Student: The target is the bacterial flagellar motor switch protein FliN: MEAQTPRNGDSTRRLDLLLDVPLEIDVELGRTRMTIQDLLQLAPGSVIELDKVAGEPLDILVNGRLVARGEAVVVNDKFGVRITDIVSPQERIQRLR

The starting minibinder is: SKITLKYEQTSTLKDEDGNEVTASLEVEIEIEGDDATITVRLHMILDGPLDDLPEDDYIEVDVKASKDDGVITFEVSVEDPGDPAPNVIIRLKR

The predicted pose of the binder on its target:
Amino acid sequence: MEAQTPRNGDSTRRLDLLLDVPLEIDVELGRTRMTIQDLLQLAPGSVIELDKVAGEPLDILVNGRLVARGEAVVVNDKFGVRITDIVSPQERIQRLR
Amino acid sequence: SKITLKYEQTSTLKDEDGNEVTASLEVEIEIEGDDATITVRLHMILDGPLDDLPEDDYIEVDVKASKDDGVITFEVSVEDPGDPAPNVIIRLKR
Repeated sequence: MEAQTPRNGDSTRRLDLLLDVPLEIDVELGRTRMTIQDLLQLAPGSVIELDKVAGEPLDILVNGRLVARGEAVVVNDKFGVRITDIVSPQERIQRLR
Repeated sequence: SKITLKYEQTSTLKDEDGNEVTASLEVEIEIEGDDATITVRLHMILDGPLDDLPEDDYIEVDVKASKDDGVITFEVSVEDPGDPAPNVIIRLKR
């Protein structure tokens, strides 16, 4: 019915967590591998090419768990991510393994 | 061993319900022997349920990018406080 400011109650503390917890979302854009020598040679203007294709769906993780897929986009010369699919609970459970 | 370098360019976006999105880029470097694996992630903090975002809308990051022939290229400043030149260009494969 209403939120309350908890002190020693504990139960309302769990409710506050549900209402106030921000979602931390991670989107892995890709990976690459190089030697340490190549890593140390990186300089302004160096190009790092990741292993994902630009049109490939990106995995979107919330609090470490896969929940959605999106795609990389460019809008007004800025990088962005558009959410394209919500992962079912069944598939999310399989990915925990 | 693992070394994490965090590069932050923060963008704030409000949807029609007032939810705020803060986005940053994170570069993780894992070193094993003579090899380094670089993983690039977009880290976002959303104050609201994910289902409230329009599927056709975008979460925009204040990182200059371009798309040419299906290839997306964006630039990340690794350490330099100077703003006239980007430091590193990250490219998604074609």

Tutor: Every structure and binding effect we discuss is computed, and none is measured.

Student: How should a variant with the binder replacements L25F and I38F rank against the starting design?

Tutor: About level in predicted binding, so the start remains our reference, the best design so far. F25 settles against target L29 and F79, while F38 keeps the isoleucine's partners and adds target L39 and L42. Binder L42 loses target V81, however, which may offset the extra hydrophobic contact.

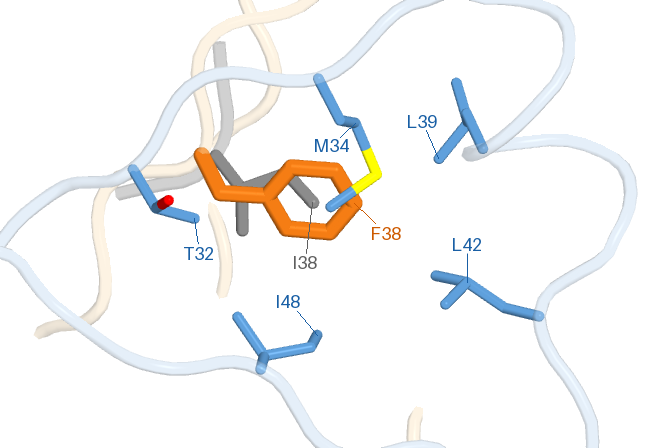
I38F beside target T32, M34, L39, L42 and I48, with the old side chain gray, the new one orange and target residues blue. Here and below, any dashes link polar atoms that lie close in one sampled model; the text follows the consensus of the predictions, so the two can differ.

Student: Are A36D and P86A likely to strengthen binding?

Tutor: No, they are predicted to weaken it greatly. In the reference, binder A36 makes a backbone hydrogen bond with target M34, and P86 grazes target P44. The variant cannot be placed reliably, so its contacts are unknown. Aspartate may be unwelcome near FliN's nonpolar side chains, but either replacement could be responsible.

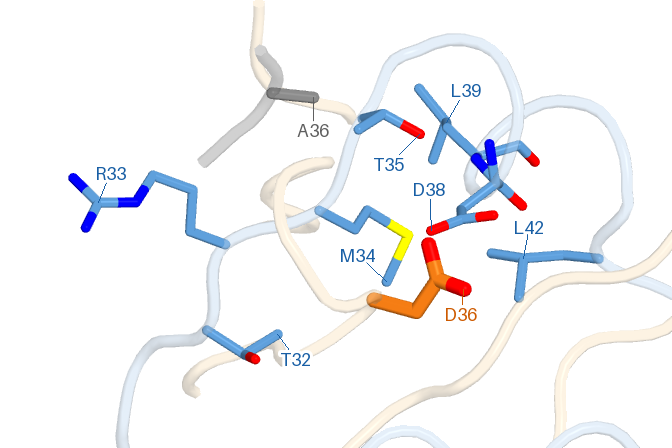
A36D laid onto the earlier design's pose, near target M34, D38 and L39.

Student: Assume E26D and G48D are introduced. Is binding predicted to drop?

Tutor: No, it is predicted to stay about level. Binder position 26 has no lasting contact with FliN with either acid, and the loop at 48 gives up only a faint touch on target L23.

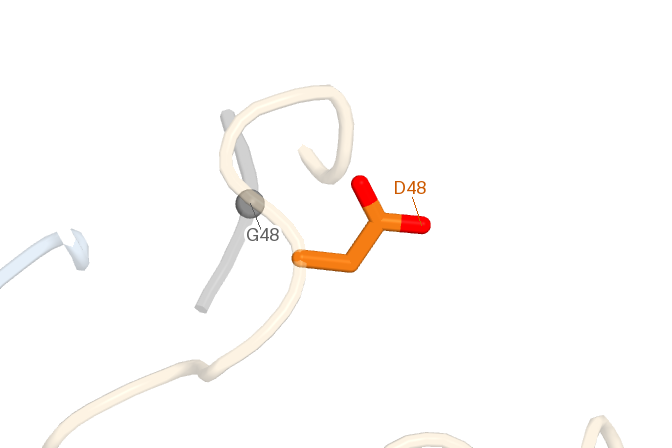
G48D, with the old binder laid onto the new pose and no target residue close enough to draw.

Student: Do D35V and G70V bring stronger binding than the reference?

Tutor: No, predicted binding roughly matches it. Binder position 35 rests against target R33 either way. V70 reaches target F79, but binder F74 loses that same residue and I72 loses target A72 and V74, suggesting that contacts are merely traded.

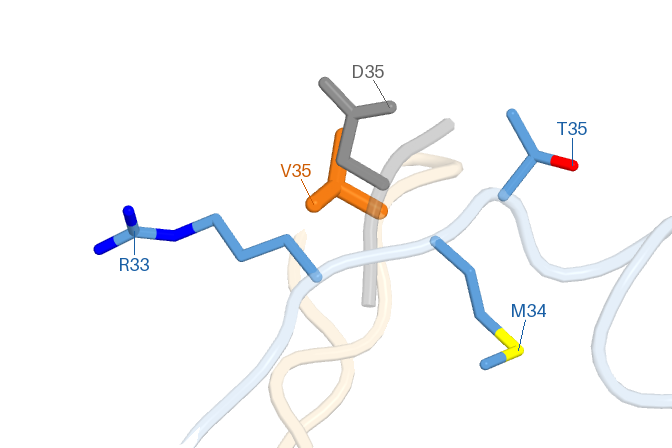
D35V beside target R33, M34 and T35.

Student: Where should the variant with D35T and P86M rank?

Tutor: Above the reference in predicted binding, so it becomes the new reference. Binder T35 still leans on target R33. Where proline only skims target P44, the longer, flexible methionine lies against both A43 and P44, and binder A36 gains target L39. Better coverage of that FliN loop is a plausible cause, though neither replacement is tested alone.

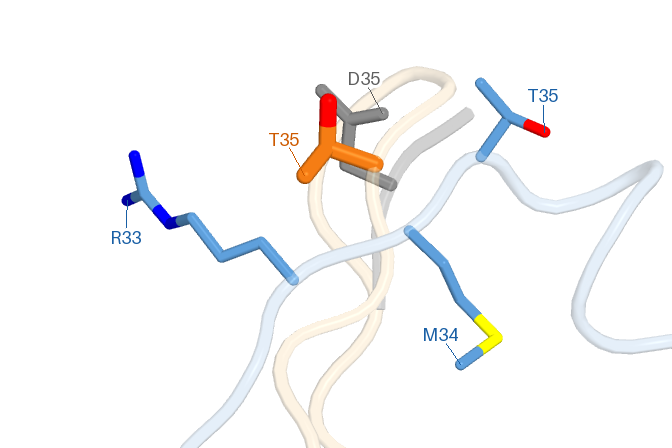
D35T beside target R33, M34 and T35.

Student: Are T39A and P54V likely to tighten binding?

Tutor: No, they are predicted to be neutral. Shortening binder T39 keeps target R31 but gives up E28. V54 sits more firmly against target I83, while binder D56 loses its backbone hydrogen bond to that residue. The changes may cancel.

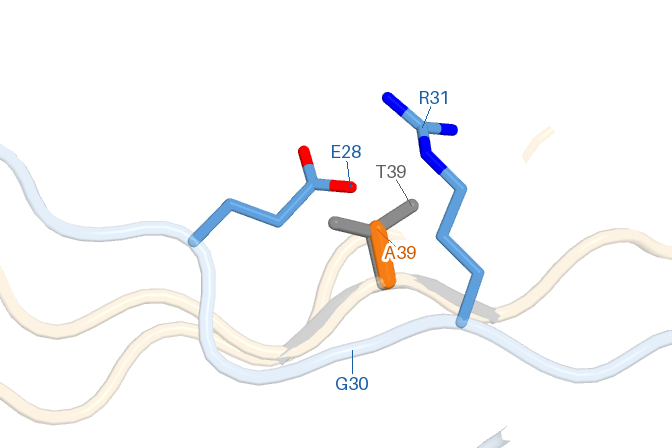
T39A beside target E28, G30 and R31.

Student: Suppose we introduce M44A and Y58V. Is binding predicted to fall?

Tutor: No, it is predicted to rise, and this variant becomes the reference. Binder A44 keeps the backbone bond to target I25 without the methionine's side-chain contact, and binder I59 now meets I25. V58 keeps target R82 and exchanges V75 for V73 and G80. Smaller side chains may let the strands fit together better, but the credit belongs to the pair.

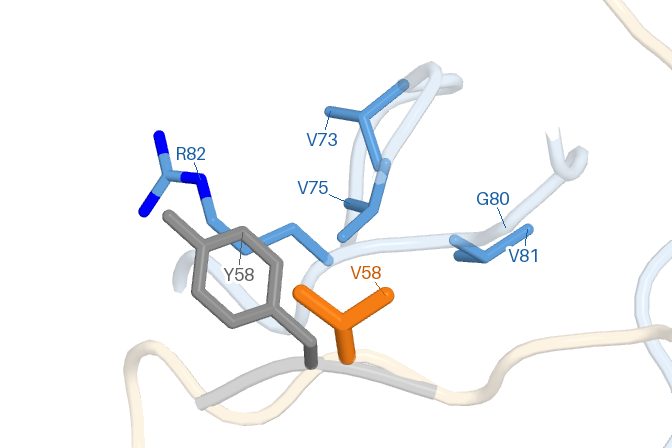
Y58V among target V73, V75, G80, V81 and R82.

Student: Do A36Q, K67M and R91L produce stronger binding?

Tutor: No, modelled binding weakens sharply. Binder L91 keeps its backbone bonds but cannot form arginine's salt bridge with target E49. Q36 presses against target I36, while binder I31 and D34 lose their hold on it, which suggests crowding. M67 touches target V74 just as lysine does. The lost charge and the bulk at 36 are both suspects.

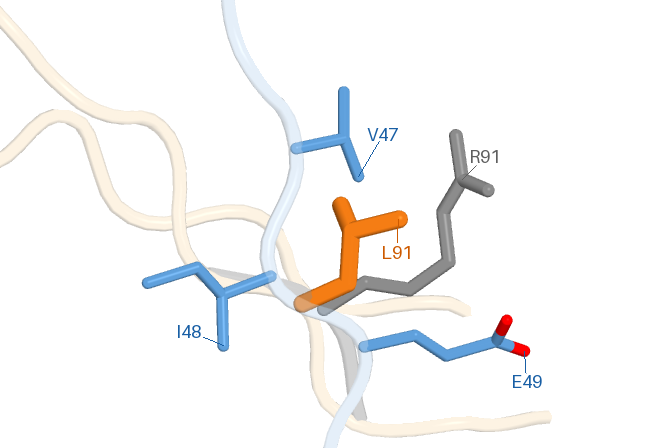
R91L beside target V47, I48 and E49.

Student: How should M86Y with I89V rank against the reference?

Tutor: Level with it, by prediction. Binder Y86 covers target L42, A43 and P44 as methionine does, and adds a hydrogen bond to the backbone of that L42 without evident benefit. V89 preserves the backbone pairing with target S46 and I48 and the contact with V47.

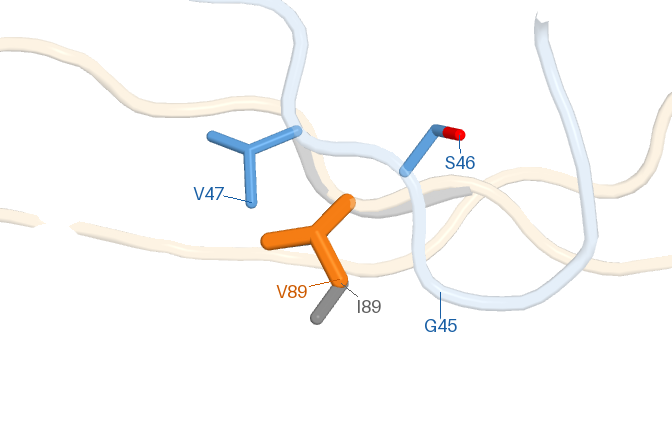
I89V beside target G45, S46 and V47.

Student: Are V61L and R91E likely to improve binding?

Tutor: No, they are expected to weaken it. Binder L61 adds side-chain contact with target F79, but E91 replaces the salt bridge to target E49 with a like-charge encounter. Repulsion is a reasonable explanation, even though binder K93 picks up a bridge to E49. It also fits the setback when leucine displaces R91.

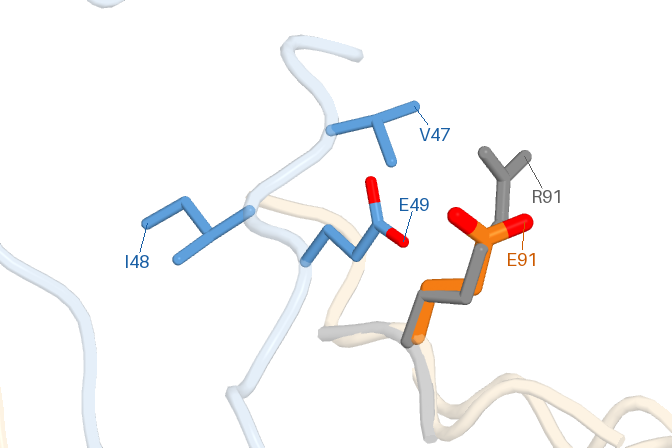
R91E beside target V47, I48 and E49.

Student: With P49W and M86W in place, is binding predicted to drop?

Tutor: No, it is predicted to hold steady. Binder W86 covers the same loop residues as methionine, and W49 only brushes target L23. Binder L50 gains contacts with target L19, R92 and L96, apparently to little effect.

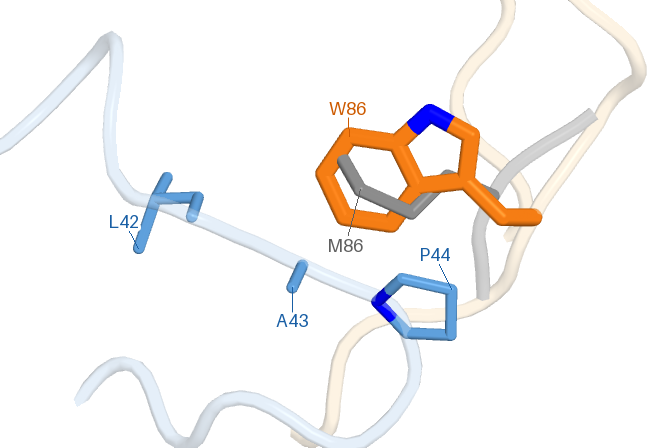
M86W beside target L42, A43 and P44.

Student: Do R41T and V88S give stronger binding than the reference?

Tutor: No, computed binding weakens. T41 removes a positive charge near target R31, but also loses arginine's close contact with target E28. The small, polar S88 hardly reaches target I48, against which valine nestles. Lost packing at either binder position could outweigh any electrostatic relief.

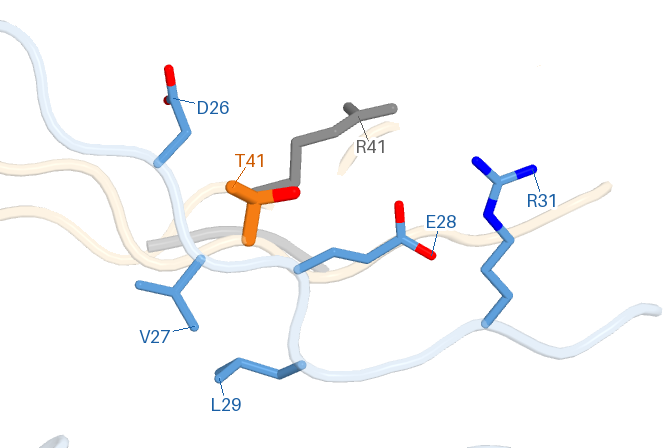
R41T beside target D26, V27, E28, L29 and R31.

Student: Where does a variant carrying V61T and N87T belong?

Tutor: Alongside the reference in predicted binding. Binder T61 adds a hydrogen bond to the backbone of target F79, while binder L42 loses F79 and D62 loses its salt bridge with target K78. T87 keeps the bond to target G45, which uses only backbone atoms.

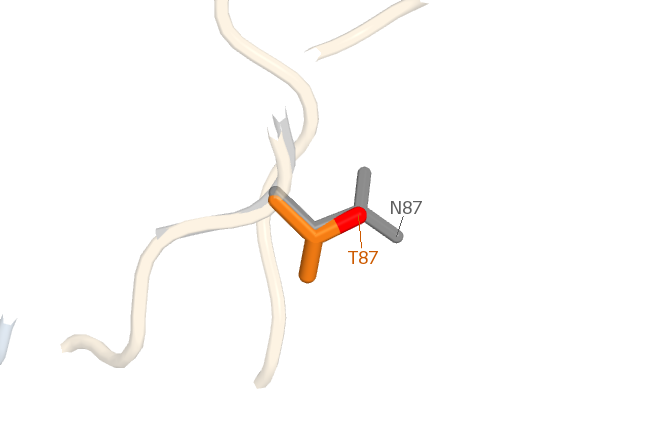
N87T, with no target residue close enough to draw.

Student: Are A44S, P49M and V63T likely to strengthen binding?

Tutor: Yes, that is the prediction, and this becomes the reference. Binder S44 keeps the backbone bond to target I25, M49 only grazes target L23, and T63 loses the backbone bond to target F79. Binder L50 gains target R92 and L96, but similar gains accompany the neutral variant containing P49W. The contacts do not clearly explain this improvement.

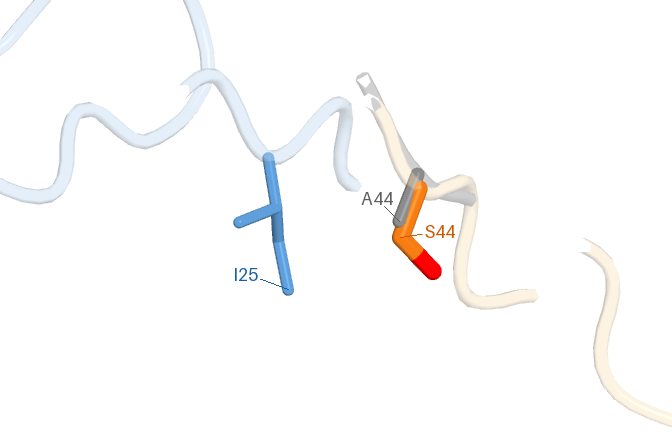
A44S beside target I25.

Student: Assume T37E and D57G are made. Is binding expected to decline?

Tutor: No, it is expected to stay level. Binder E37 forms salt bridges with target R31 and R33, while binder T35 loses R33. Such bridges often yield little because charged groups must shed water to pair. G57 retains the backbone bond to target I83.

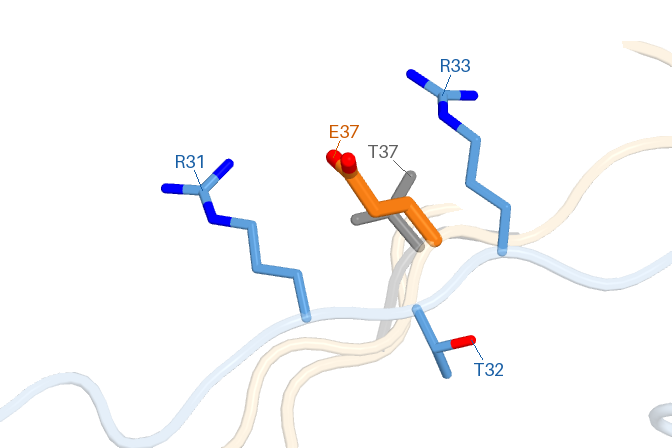
T37E beside target R31, T32 and R33.

Student: Do V61S and I72V lead to stronger binding?

Tutor: No, predicted binding is far weaker. Binder I72 spans target A54, A72, V73, V74 and F79, whereas the shorter valine keeps only A54 and F79. S61 bonds to target F79 just as the tolerated threonine does. That points toward lost hydrophobic packing at 72, although serine also lacks threonine's methyl group and may contribute.

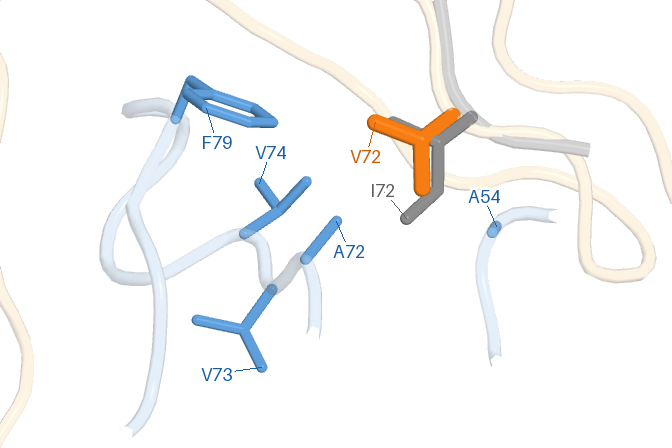
I72V among target A54, A72, V73, V74 and F79.

Student: How should T37E rank when paired with N87T?

Tutor: Level with the reference in the predictions. Binder E37 gains a salt bridge with target R31, binder T35 again loses target R33, and T87 keeps its backbone bond to target G45. An acid facing these arginines again brings no clear advantage.

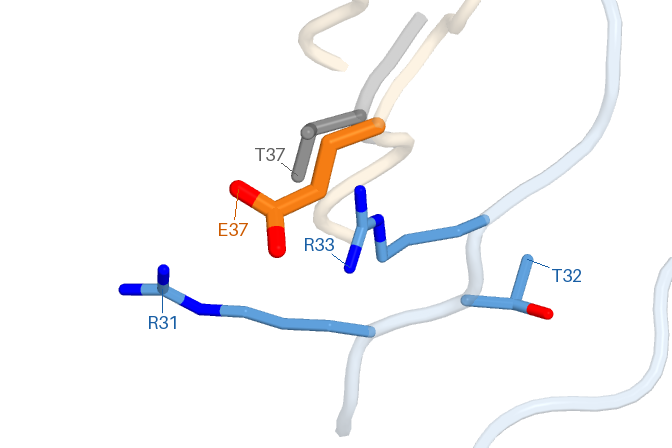
T37E with target R31, T32 and R33.

Student: Are H43K, L46I and G48A likely to make binding stronger?

Tutor: No, the predicted effect is neutral. Binder K43 stays against target D26 but loses histidine's hydrogen bond. I46 keeps target I25 and adds side-chain contact with L23, while A48 only skims the target. Small gains and losses may balance.

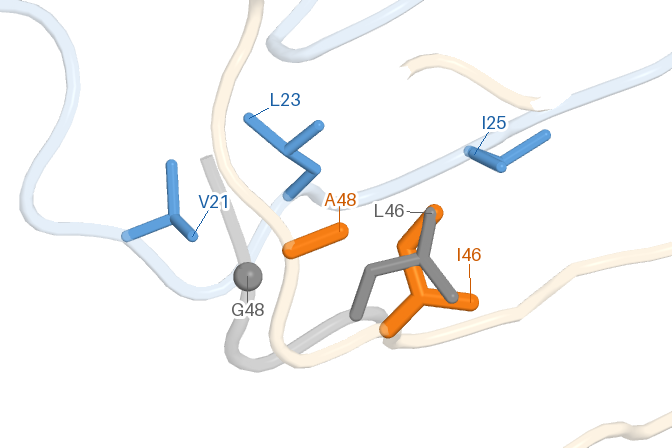
L46I and G48A near target V21, L23 and I25.

Student: Which design comes out best overall?

Tutor: The one carrying D35T, M44S, P49M, Y58V, V63T and P86M relative to the start. Its predicted binding is far better, and its interface is modelled with confidence: SKITLKYEQTSTLKDEDGNEVTASLEVEIEIEGDTATITVRLHSILDGMLDDLPEDDVIEVDTKASKDDGVITFEVSVEDPGDPAMNVIIRLKR

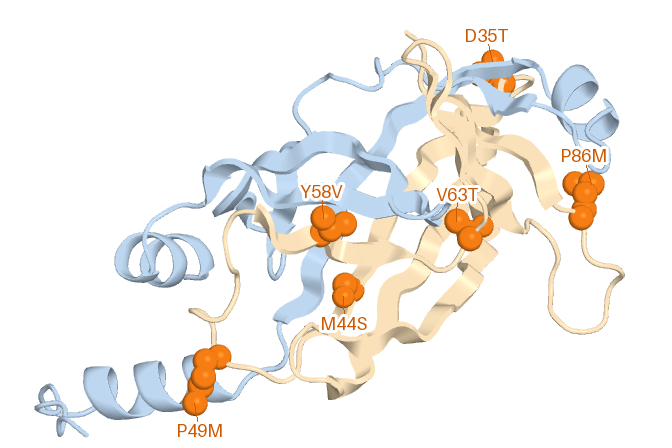
The final complex, with FliN pale blue, the binder pale orange and side chains that differ from the start as orange spheres.

Student: So what does FliN want from a binder?

Tutor: The predictions favor strands that pair backbone to backbone with FliN: binder 34 to 46 along target 23 to 36, binder 56 to 65 along target 77 to 83, and binder 87 to 93 along target 45 to 54.

Side-chain preferences are inferences, since the replacements come in groups. On the binder, the predictions favor isoleucine at 72 for the hydrophobic patch around target F79, a positive charge at 91 opposite target E49, and methionine or an aromatic residue at 86 over target A43 and P44. They also favor small residues at 36 and 44, valine at 58 and 88, and keeping R41.

They argue against bulk or charge at 36, leucine or an acid at 91, serine at 88, and shrinking 61 and 72 together. Extra salt bridges at 37 or larger rings at 86 add little predicted binding, so preserve the strand pairing and close nonpolar fit first.